# Substitutions in a nanobody modelled against a DegP-like PDZ domain

A leucine at the end of a helix, flanked by a lysine and a glycine, marked the site examined on the PDZ domain of the probable periplasmic serine endoprotease DegP-like from Chlamydia pneumoniae. The binder was a nanobody of 120 residues. All structures and binding changes were computed, and none was measured in the laboratory.

Target sequence: EDGMSALQRVGIRVQNLTPETAKKLGIAPETKGILIISVEPGSVAASSGIAPGQLILAVNRQKVSSIEDLNRTLKDSNNENILLMVSQG

Starting nanobody: QLQLVESGGGLVQAGGSLRLSCTASGRALAMGWFRQGPGKEREFVARIIWNTGATYYADSVKGRFTISRDNAKNTLYLQMNSLKSEDTAVYYCAATNNLDLDDPNSYSSWGKGTRVTVSS

This is the structural model for those sequences.
Amino acid sequence: EDGMSALQRVGIRVQNLTPETAKKLGIAPETKGILIISVEPGSVAASSGIAPGQLILAVNRQKVSSIEDLNRTLKDSNNENILLMVSQG
Amino acid sequence: QLQLVESGGGLVQAGGSLRLSCTASGRALAMGWFRQGPGKEREFVARIIWNTGATYYADSVKGRFTISRDNAKNTLYLQMNSLKSEDTAVYYCAATNNLDLDDPNSYSSWGKGTRVTVSS
């Protein structure tokens, strides 16, 4: 299961943060990360307080800066659970 | 899809001020105000990025209107000062998770609107 599918299972849709998108959102342009663009109402993610506009900074205690990193991290995981570290807004 | 409820519209004299409010049932990447004047298409007024507070305004309202939000109340505001007759419109609150922030077609949630009439 790739990272996009794993996040969608818990109610999260994401994209890579680009410098153009960061500027548009008021985030420092050199910021790297995975942008949360939507959270499905009633989902596990919504119940956990995850919201659009947050950045995923780490998955299972490993830093991630792109969806490619996320996929790599989840393939290396022995754990079925997903632990996310997200920024506050 | 969020439920959005506007309030604060009314009749005001040119040069006057009015404050619009919009309560939301949840969170979106951005929220904004659009307006539709008589016989015109819906046009962008202002939007705010919810998490960072970054704002953007249509040229026609810069310096006169201020968009803001209250995170705790899930409420969006539009302070309208120095009102002109051309500001007469139904004002709509809208929310989006799409990055085309100025395009009304990219907004997935809309309020029913609140009417603002500016008399000369």

Numbering ran sequentially along each chain, without an antibody scheme, and substituted positions always belonged to the binder. The site comprised helical T21, K24 and L25, strand residues including I37 and S38, and loops carrying G26, I27, A51 to L55 and S87 to G89. Each candidate was built from the current lead, initially the starting nanobody, and compared with it.

## 1. Position 49

The first candidate substituted I to R at position 49, where isoleucine had rested against target L25. As far as predicted binding went, this was highly detrimental, and the starting design was kept. No reliable pose emerged, possibly because a long, charged side chain suited the nonpolar leucine poorly.

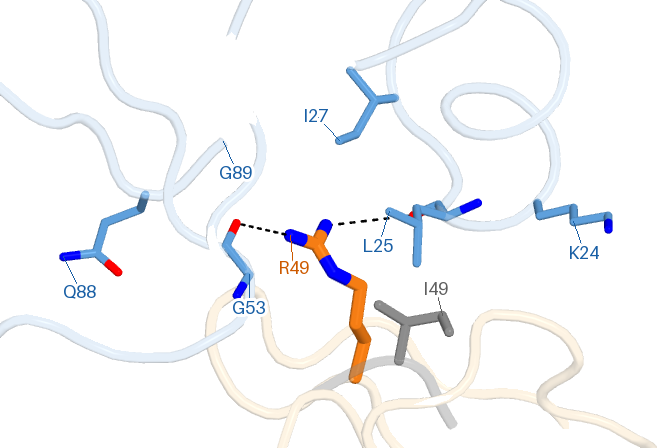
I to R at position 49, with the old side chain in gray, the new one in orange and target residues, including K24, L25 and I27, in blue. Throughout, dashed lines are the polar contacts of just the one model drawn; the discussion ignores those that don't recur across predictions.

## 2. Positions 28 and 51

Consider A to V at position 28 with N to V at position 51. The alanine had grazed target P52, while the asparagine had lain against target G53 and hydrogen-bonded to its backbone. The pair helped predicted binding and became the current lead.

Binder V28 remained peripheral, whereas V51 gave up the hydrogen bond and touched target G53 and G89. Binder L99 lost contact with target L25. Nonpolar packing on the exposed glycines was a plausible benefit, although neither substitution was tested alone.

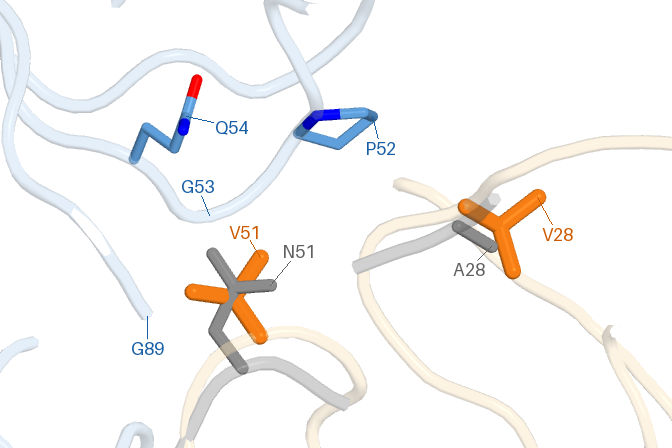
N to V at position 51 and A to V at position 28, near target P52, G53 and G89.

## 3. Positions 29, 47, 51 and 52

This candidate combined L to Q at position 29, R to Q at position 47, V to L at position 51 and T to W at position 52. On the target, the leucine had touched L25 and P52, the arginine had brushed K24, and the valine had met G53 and G89. The threonine had contacted target L25 and hydrogen-bonded to its backbone. With the current lead as the baseline, the set greatly lowered predicted affinity and was discarded.

The nanobody adopted a different pose. Its Q29 bonded to the backbone of target V39, its L51 and W52 reached target G49, and its Q47 had no lasting partner. The rearrangement could not be assigned to one substitution.

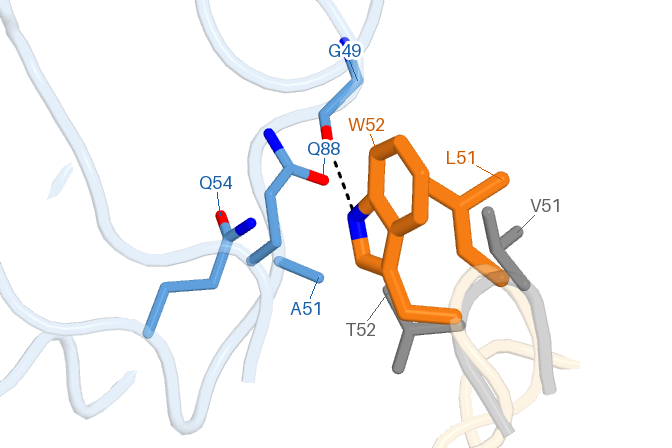
T to W at position 52 and V to L at position 51, with the old binder overlaid on the new pose near target G49, Q54 and Q88.

## 4. Position 52

T to Y at position 52 replaced the threonine that lay against target L25 and bonded to its backbone. For modelled binding, the substitution was beneficial, and it was carried forward.

The tyrosine touched target L25, I27, G53 and G89 and hydrogen-bonded to the G53 backbone. Its ring probably bridged the helix end and the neighbouring loops, a span too wide for threonine.

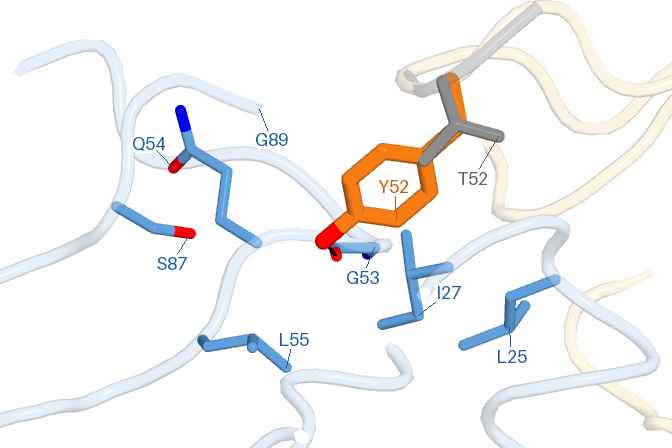
T to Y at position 52, among target L25, I27, G53 and G89.

## 5. Position 99

Next came L to Y at position 99, where leucine had contacted target T21 and bonded through its own backbone to target K24. The change hurt predicted binding badly, so leucine stayed.

The tyrosine reached target T21, L35 and I37, but the backbone bond disappeared. Binder L29 also lost target P52, and binder N97 lost target S38. The larger ring apparently won its contacts by displacing other parts of the interface.

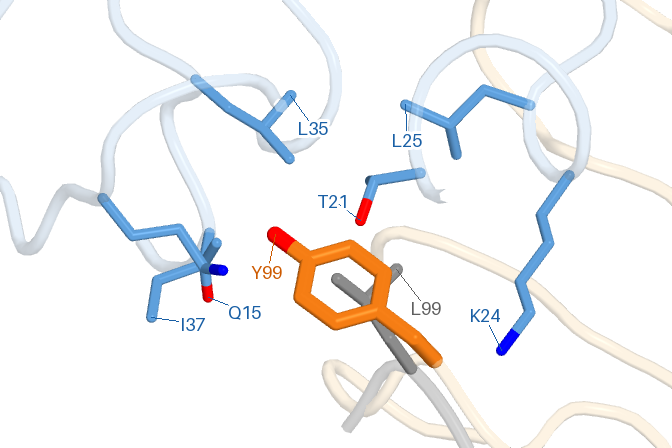
L to Y at position 99, beside target T21, K24, L35 and I37.

## 6. Position 52

Y to L at position 52 exchanged the ring spanning target L25, I27, G53 and G89 for a branched side chain. Relative to the current lead, computed affinity fell sharply, and tyrosine was retained.

Leucine touched only target L25 and G89 and made no hydrogen bond, while binder N97 lost target I37. Hydrophobicity alone seemed insufficient without the reach or hydroxyl of tyrosine.

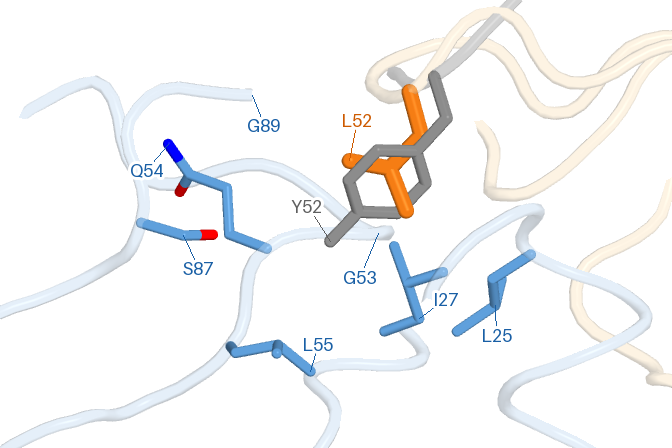
Y to L at position 52, with target L25, I27, G53 and G89.

## 7. Position 99

L to Q at position 99 put an amide in place of the leucine that met target T21 and K24. In terms of expected binding, it was strongly detrimental and was not adopted.

Glutamine hydrogen-bonded to target Q15 and T21, and binder L29 gained contact with target L25, but the backbone bond to target K24 was lost. The new bonds may not have repaid that loss and the cost of removing water from an amide.

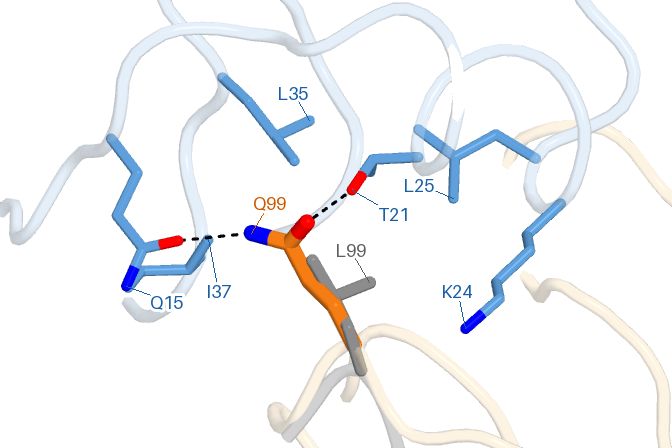
L to Q at position 99, near target Q15, T21 and K24.

## 8. Positions 51 and 101

Take V to H at position 51 with L to T at position 101. The valine had rested on target G53, and the leucine had no persistent target contact in this lead. Predicted binding was essentially unchanged, and the current lead stood.

Histidine still met target G53, and threonine remained unengaged. Binder Y52 lost target G89, while binder L99 traded its bond to target K24 for contact with target L25. Position 51 thus appeared to tolerate a ring.

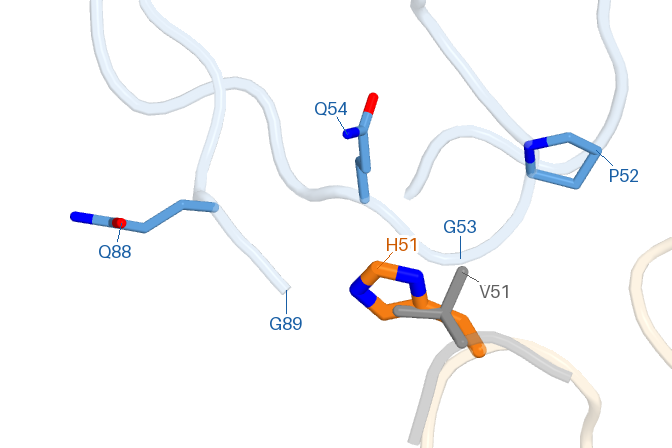
V to H at position 51, beside target P52, G53 and G89.

## 9. Positions 28, 49, 54 and 97

The substitutions were V to A at position 28, I to A at position 49, A to G at position 54 and N to D at position 97. In that order, the old residues had grazed target P52, pressed on L25, brushed L25 and G26, and contacted I37 and S38. Against the current lead, the combination raised predicted affinity, and all four were carried forward.

Binder A49 still touched target L25, and binder G54 formed a backbone-to-backbone hydrogen bond with it. Binder R47 bonded to the backbone of target K24, and binder R27 reached target A51. Binder D97 kept only target S38, and position 28 stayed marginal. Binder Y52 left target L25 and G53 to lie among G26, I27, L55 and G89, bonding to S87. Smaller residues at positions 49 and 54 may have let the helix end approach more closely, but their effects were not isolated.

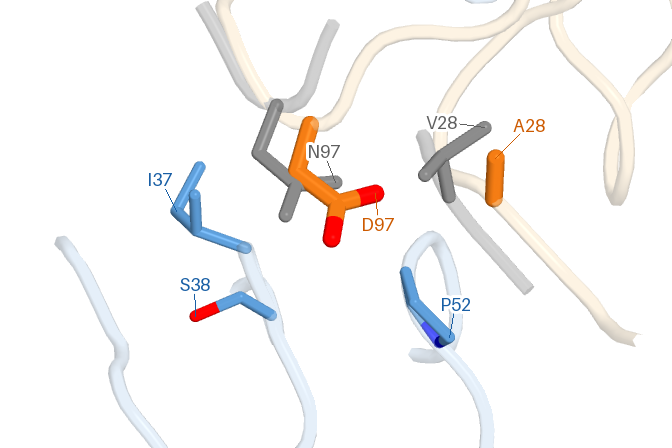
N to D at position 97 and V to A at position 28, with target I37, S38 and P52.

## 10. Positions 29 and 52

L to F at position 29 accompanied Y to T at position 52. The leucine had touched target P52, and the tyrosine had nestled among the target loops, bonded to S87. Where modelled binding was concerned, the pair was severely detrimental and was dropped. The nanobody could not be placed with confidence, leaving no contacts to explain the result.

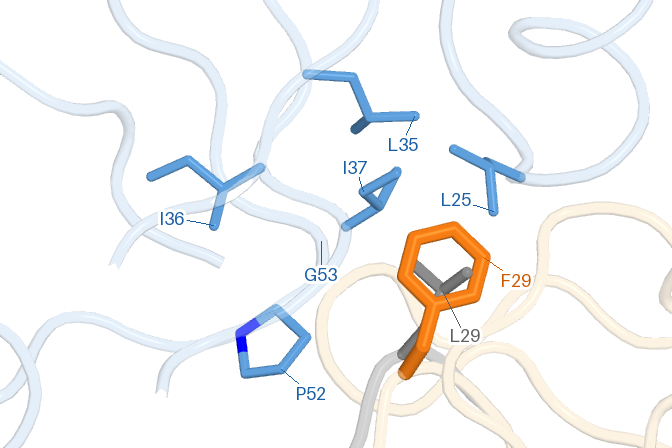
L to F at position 29, near target L25, L35 and P52.

## 11. Position 52

Now consider Y to T at position 52 alone, replacing the residue that met target G26, I27, L55, S87 and G89. It greatly weakened predicted binding, and the current lead remained.

Threonine made only a hydrogen bond to the backbone of target L25. Binder G54 lost its own bond there, and binder L99 lost target I37. Tyrosine therefore seemed both to fill the space between the loops and to steady other contacts.

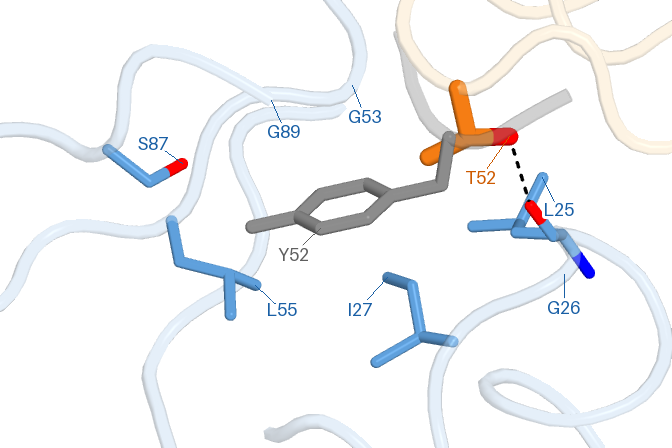
Y to T at position 52, among target L25, G26, I27, L55 and S87.

## 12. Position 97

D to E at position 97 lengthened the acidic side chain resting on target S38. Computed affinity stayed near that of the current lead, and aspartate was kept. Glutamate touched the same serine, suggesting room for an extra methylene but no benefit from it.

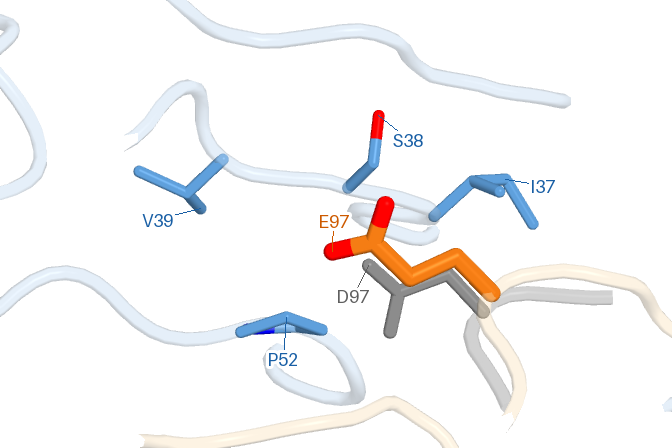
D to E at position 97, beside target I37, S38 and V39.

## 13. Positions 29, 52, 54 and 97

This candidate joined L to F at position 29, Y to T at position 52, G to S at position 54 and D to E at position 97. The old residues had engaged, respectively, target P52, the loops around I27 and S87, the L25 backbone, and S38. For predicted binding, the set was very detrimental and was rejected.

Binder F29 spread over target L25, L35, P52 and G53. Binder T52 and S54 bonded to the backbones of target L25 and K24, respectively, and binder E97 kept target S38. However, binder R27 lost target A51, and binder L99 lost target I37. Removing tyrosine, already costly alone, could have sufficed to cause the decline.

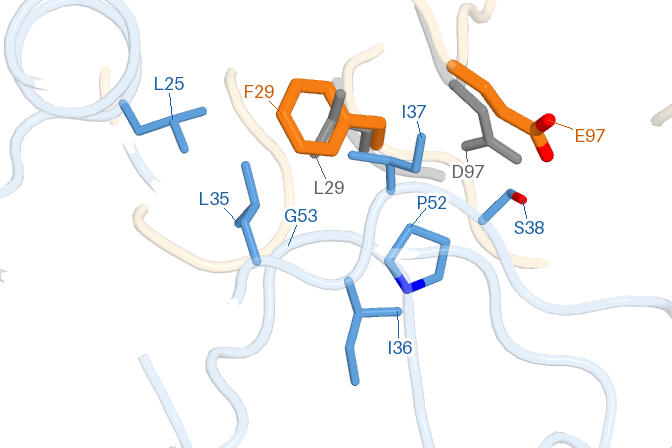
L to F at position 29 and D to E at position 97, with target L25, L35, S38 and P52.

## 14. Positions 28, 29, 99 and 101

Next were A to G at position 28, L to V at position 29, L to V at position 99 and L to D at position 101. The alanine had skimmed target P52, and binder L29 had rested on it. Binder L99 had met target T21, I37 and K24, the last also touched by binder L101. Together the substitutions hurt expected binding and were set aside.

Binder V29 contacted target I37, P52 and G53, while binder V99 shifted to target K24 and L25 without the backbone bond. Binder G28 stayed marginal, and D101 found no stable partner. Binder D100 gained a bond to target T21, but binder R27 lost target A51. Shortening the leucines may have disturbed the fit, though individual contributions were unresolved.

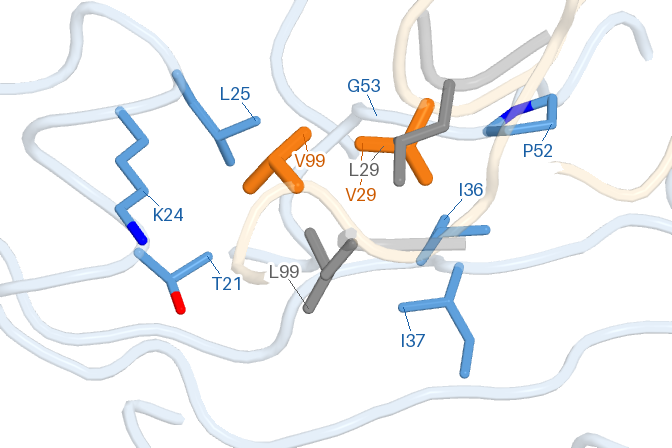
L to V at positions 29 and 99, near target T21, K24, L25, I37 and P52.

## 15. Positions 51 and 97

V to S at position 51 was paired with D to E at position 97, altering residues that touched target G53 and S38, respectively. With the current lead as the baseline, predicted affinity decreased, and neither was kept.

Both contacts persisted, and serine added a hydrogen bond to the target G53 backbone. Because glutamate alone had been neutral, serine was the likelier cause. Covering the glycine seemed to matter more than bonding to it, consistent with the tolerance of histidine.

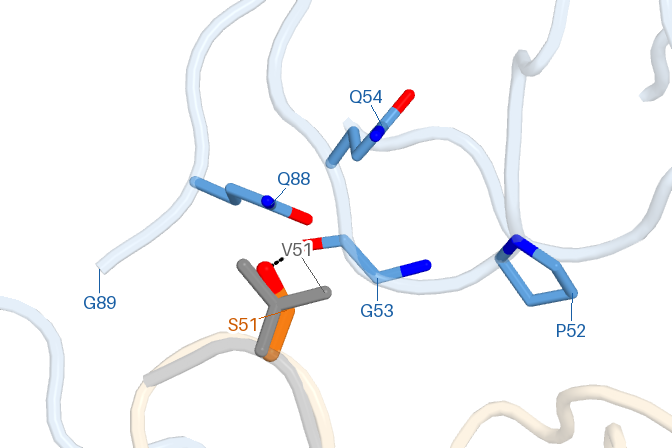
V to S at position 51, beside target P52, G53 and G89.

## 16. Positions 29 and 49

L to V at position 29 and A to V at position 49 changed residues lying against target P52 and L25, respectively. As far as computed binding went, the pair was strongly detrimental, and the current lead was retained.

Both valines kept those partners, and new contacts included a salt bridge between binder D100 and target K24. Yet binder R27, R47 and Y52 lost their respective contacts with target A51, K24 and G26, all acquired in candidate 9. Branching close to the backbone may have upset that arrangement at either position.

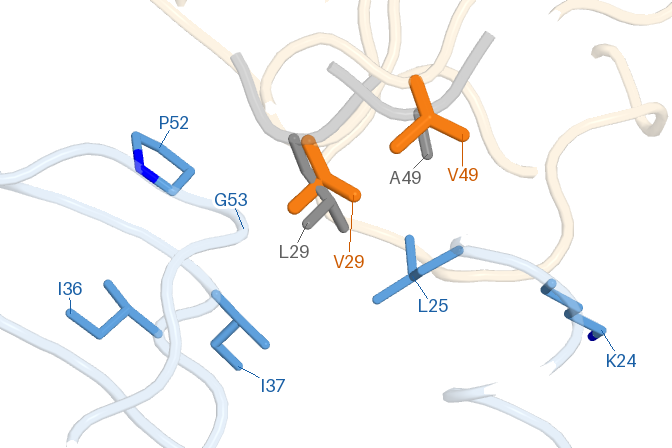
L to V at position 29 and A to V at position 49, with target K24, L25 and P52.

## The resulting design and the target's preferences

Candidate 9 was the best overall, with predicted binding far better than that of the starting nanobody. It carried I to A at position 49, N to V at position 51, T to Y at position 52, A to G at position 54 and N to D at position 97, while position 28 had returned to alanine.

Final sequence: QLQLVESGGGLVQAGGSLRLSCTASGRALAMGWFRQGPGKEREFVARIAWVYGGTYYADSVKGRFTISRDNAKNTLYLQMNSLKSEDTAVYYCAATDNLDLDDPNSYSSWGKGTRVTVSS

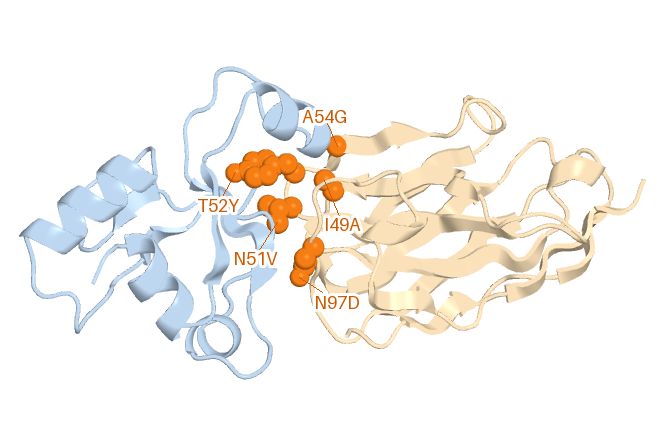
The whole final complex, with the target in pale blue, the binder in pale orange and side chains differing from the start as orange spheres.

The predictions most clearly favored tyrosine at binder position 52, packed between the target loops with a hydrogen bond, and leucine at position 99, lying on target T21 and I37 with its backbone bonded to K24. They also favored enough bulk at position 51 to cover target G53, as valine or histidine supplied. Small residues at positions 49 and 54 beside target L25, and leucine at position 29 on target P52, were supported only by combined substitutions. Position 97 accepted either acidic residue against target S38.

The predictions argued against arginine at position 49, threonine or leucine at 52, tyrosine or glutamine at 99, and probably serine at 51. They favored a close fit around the helix end and adjoining loops over added polar contacts that came at the expense of that fit.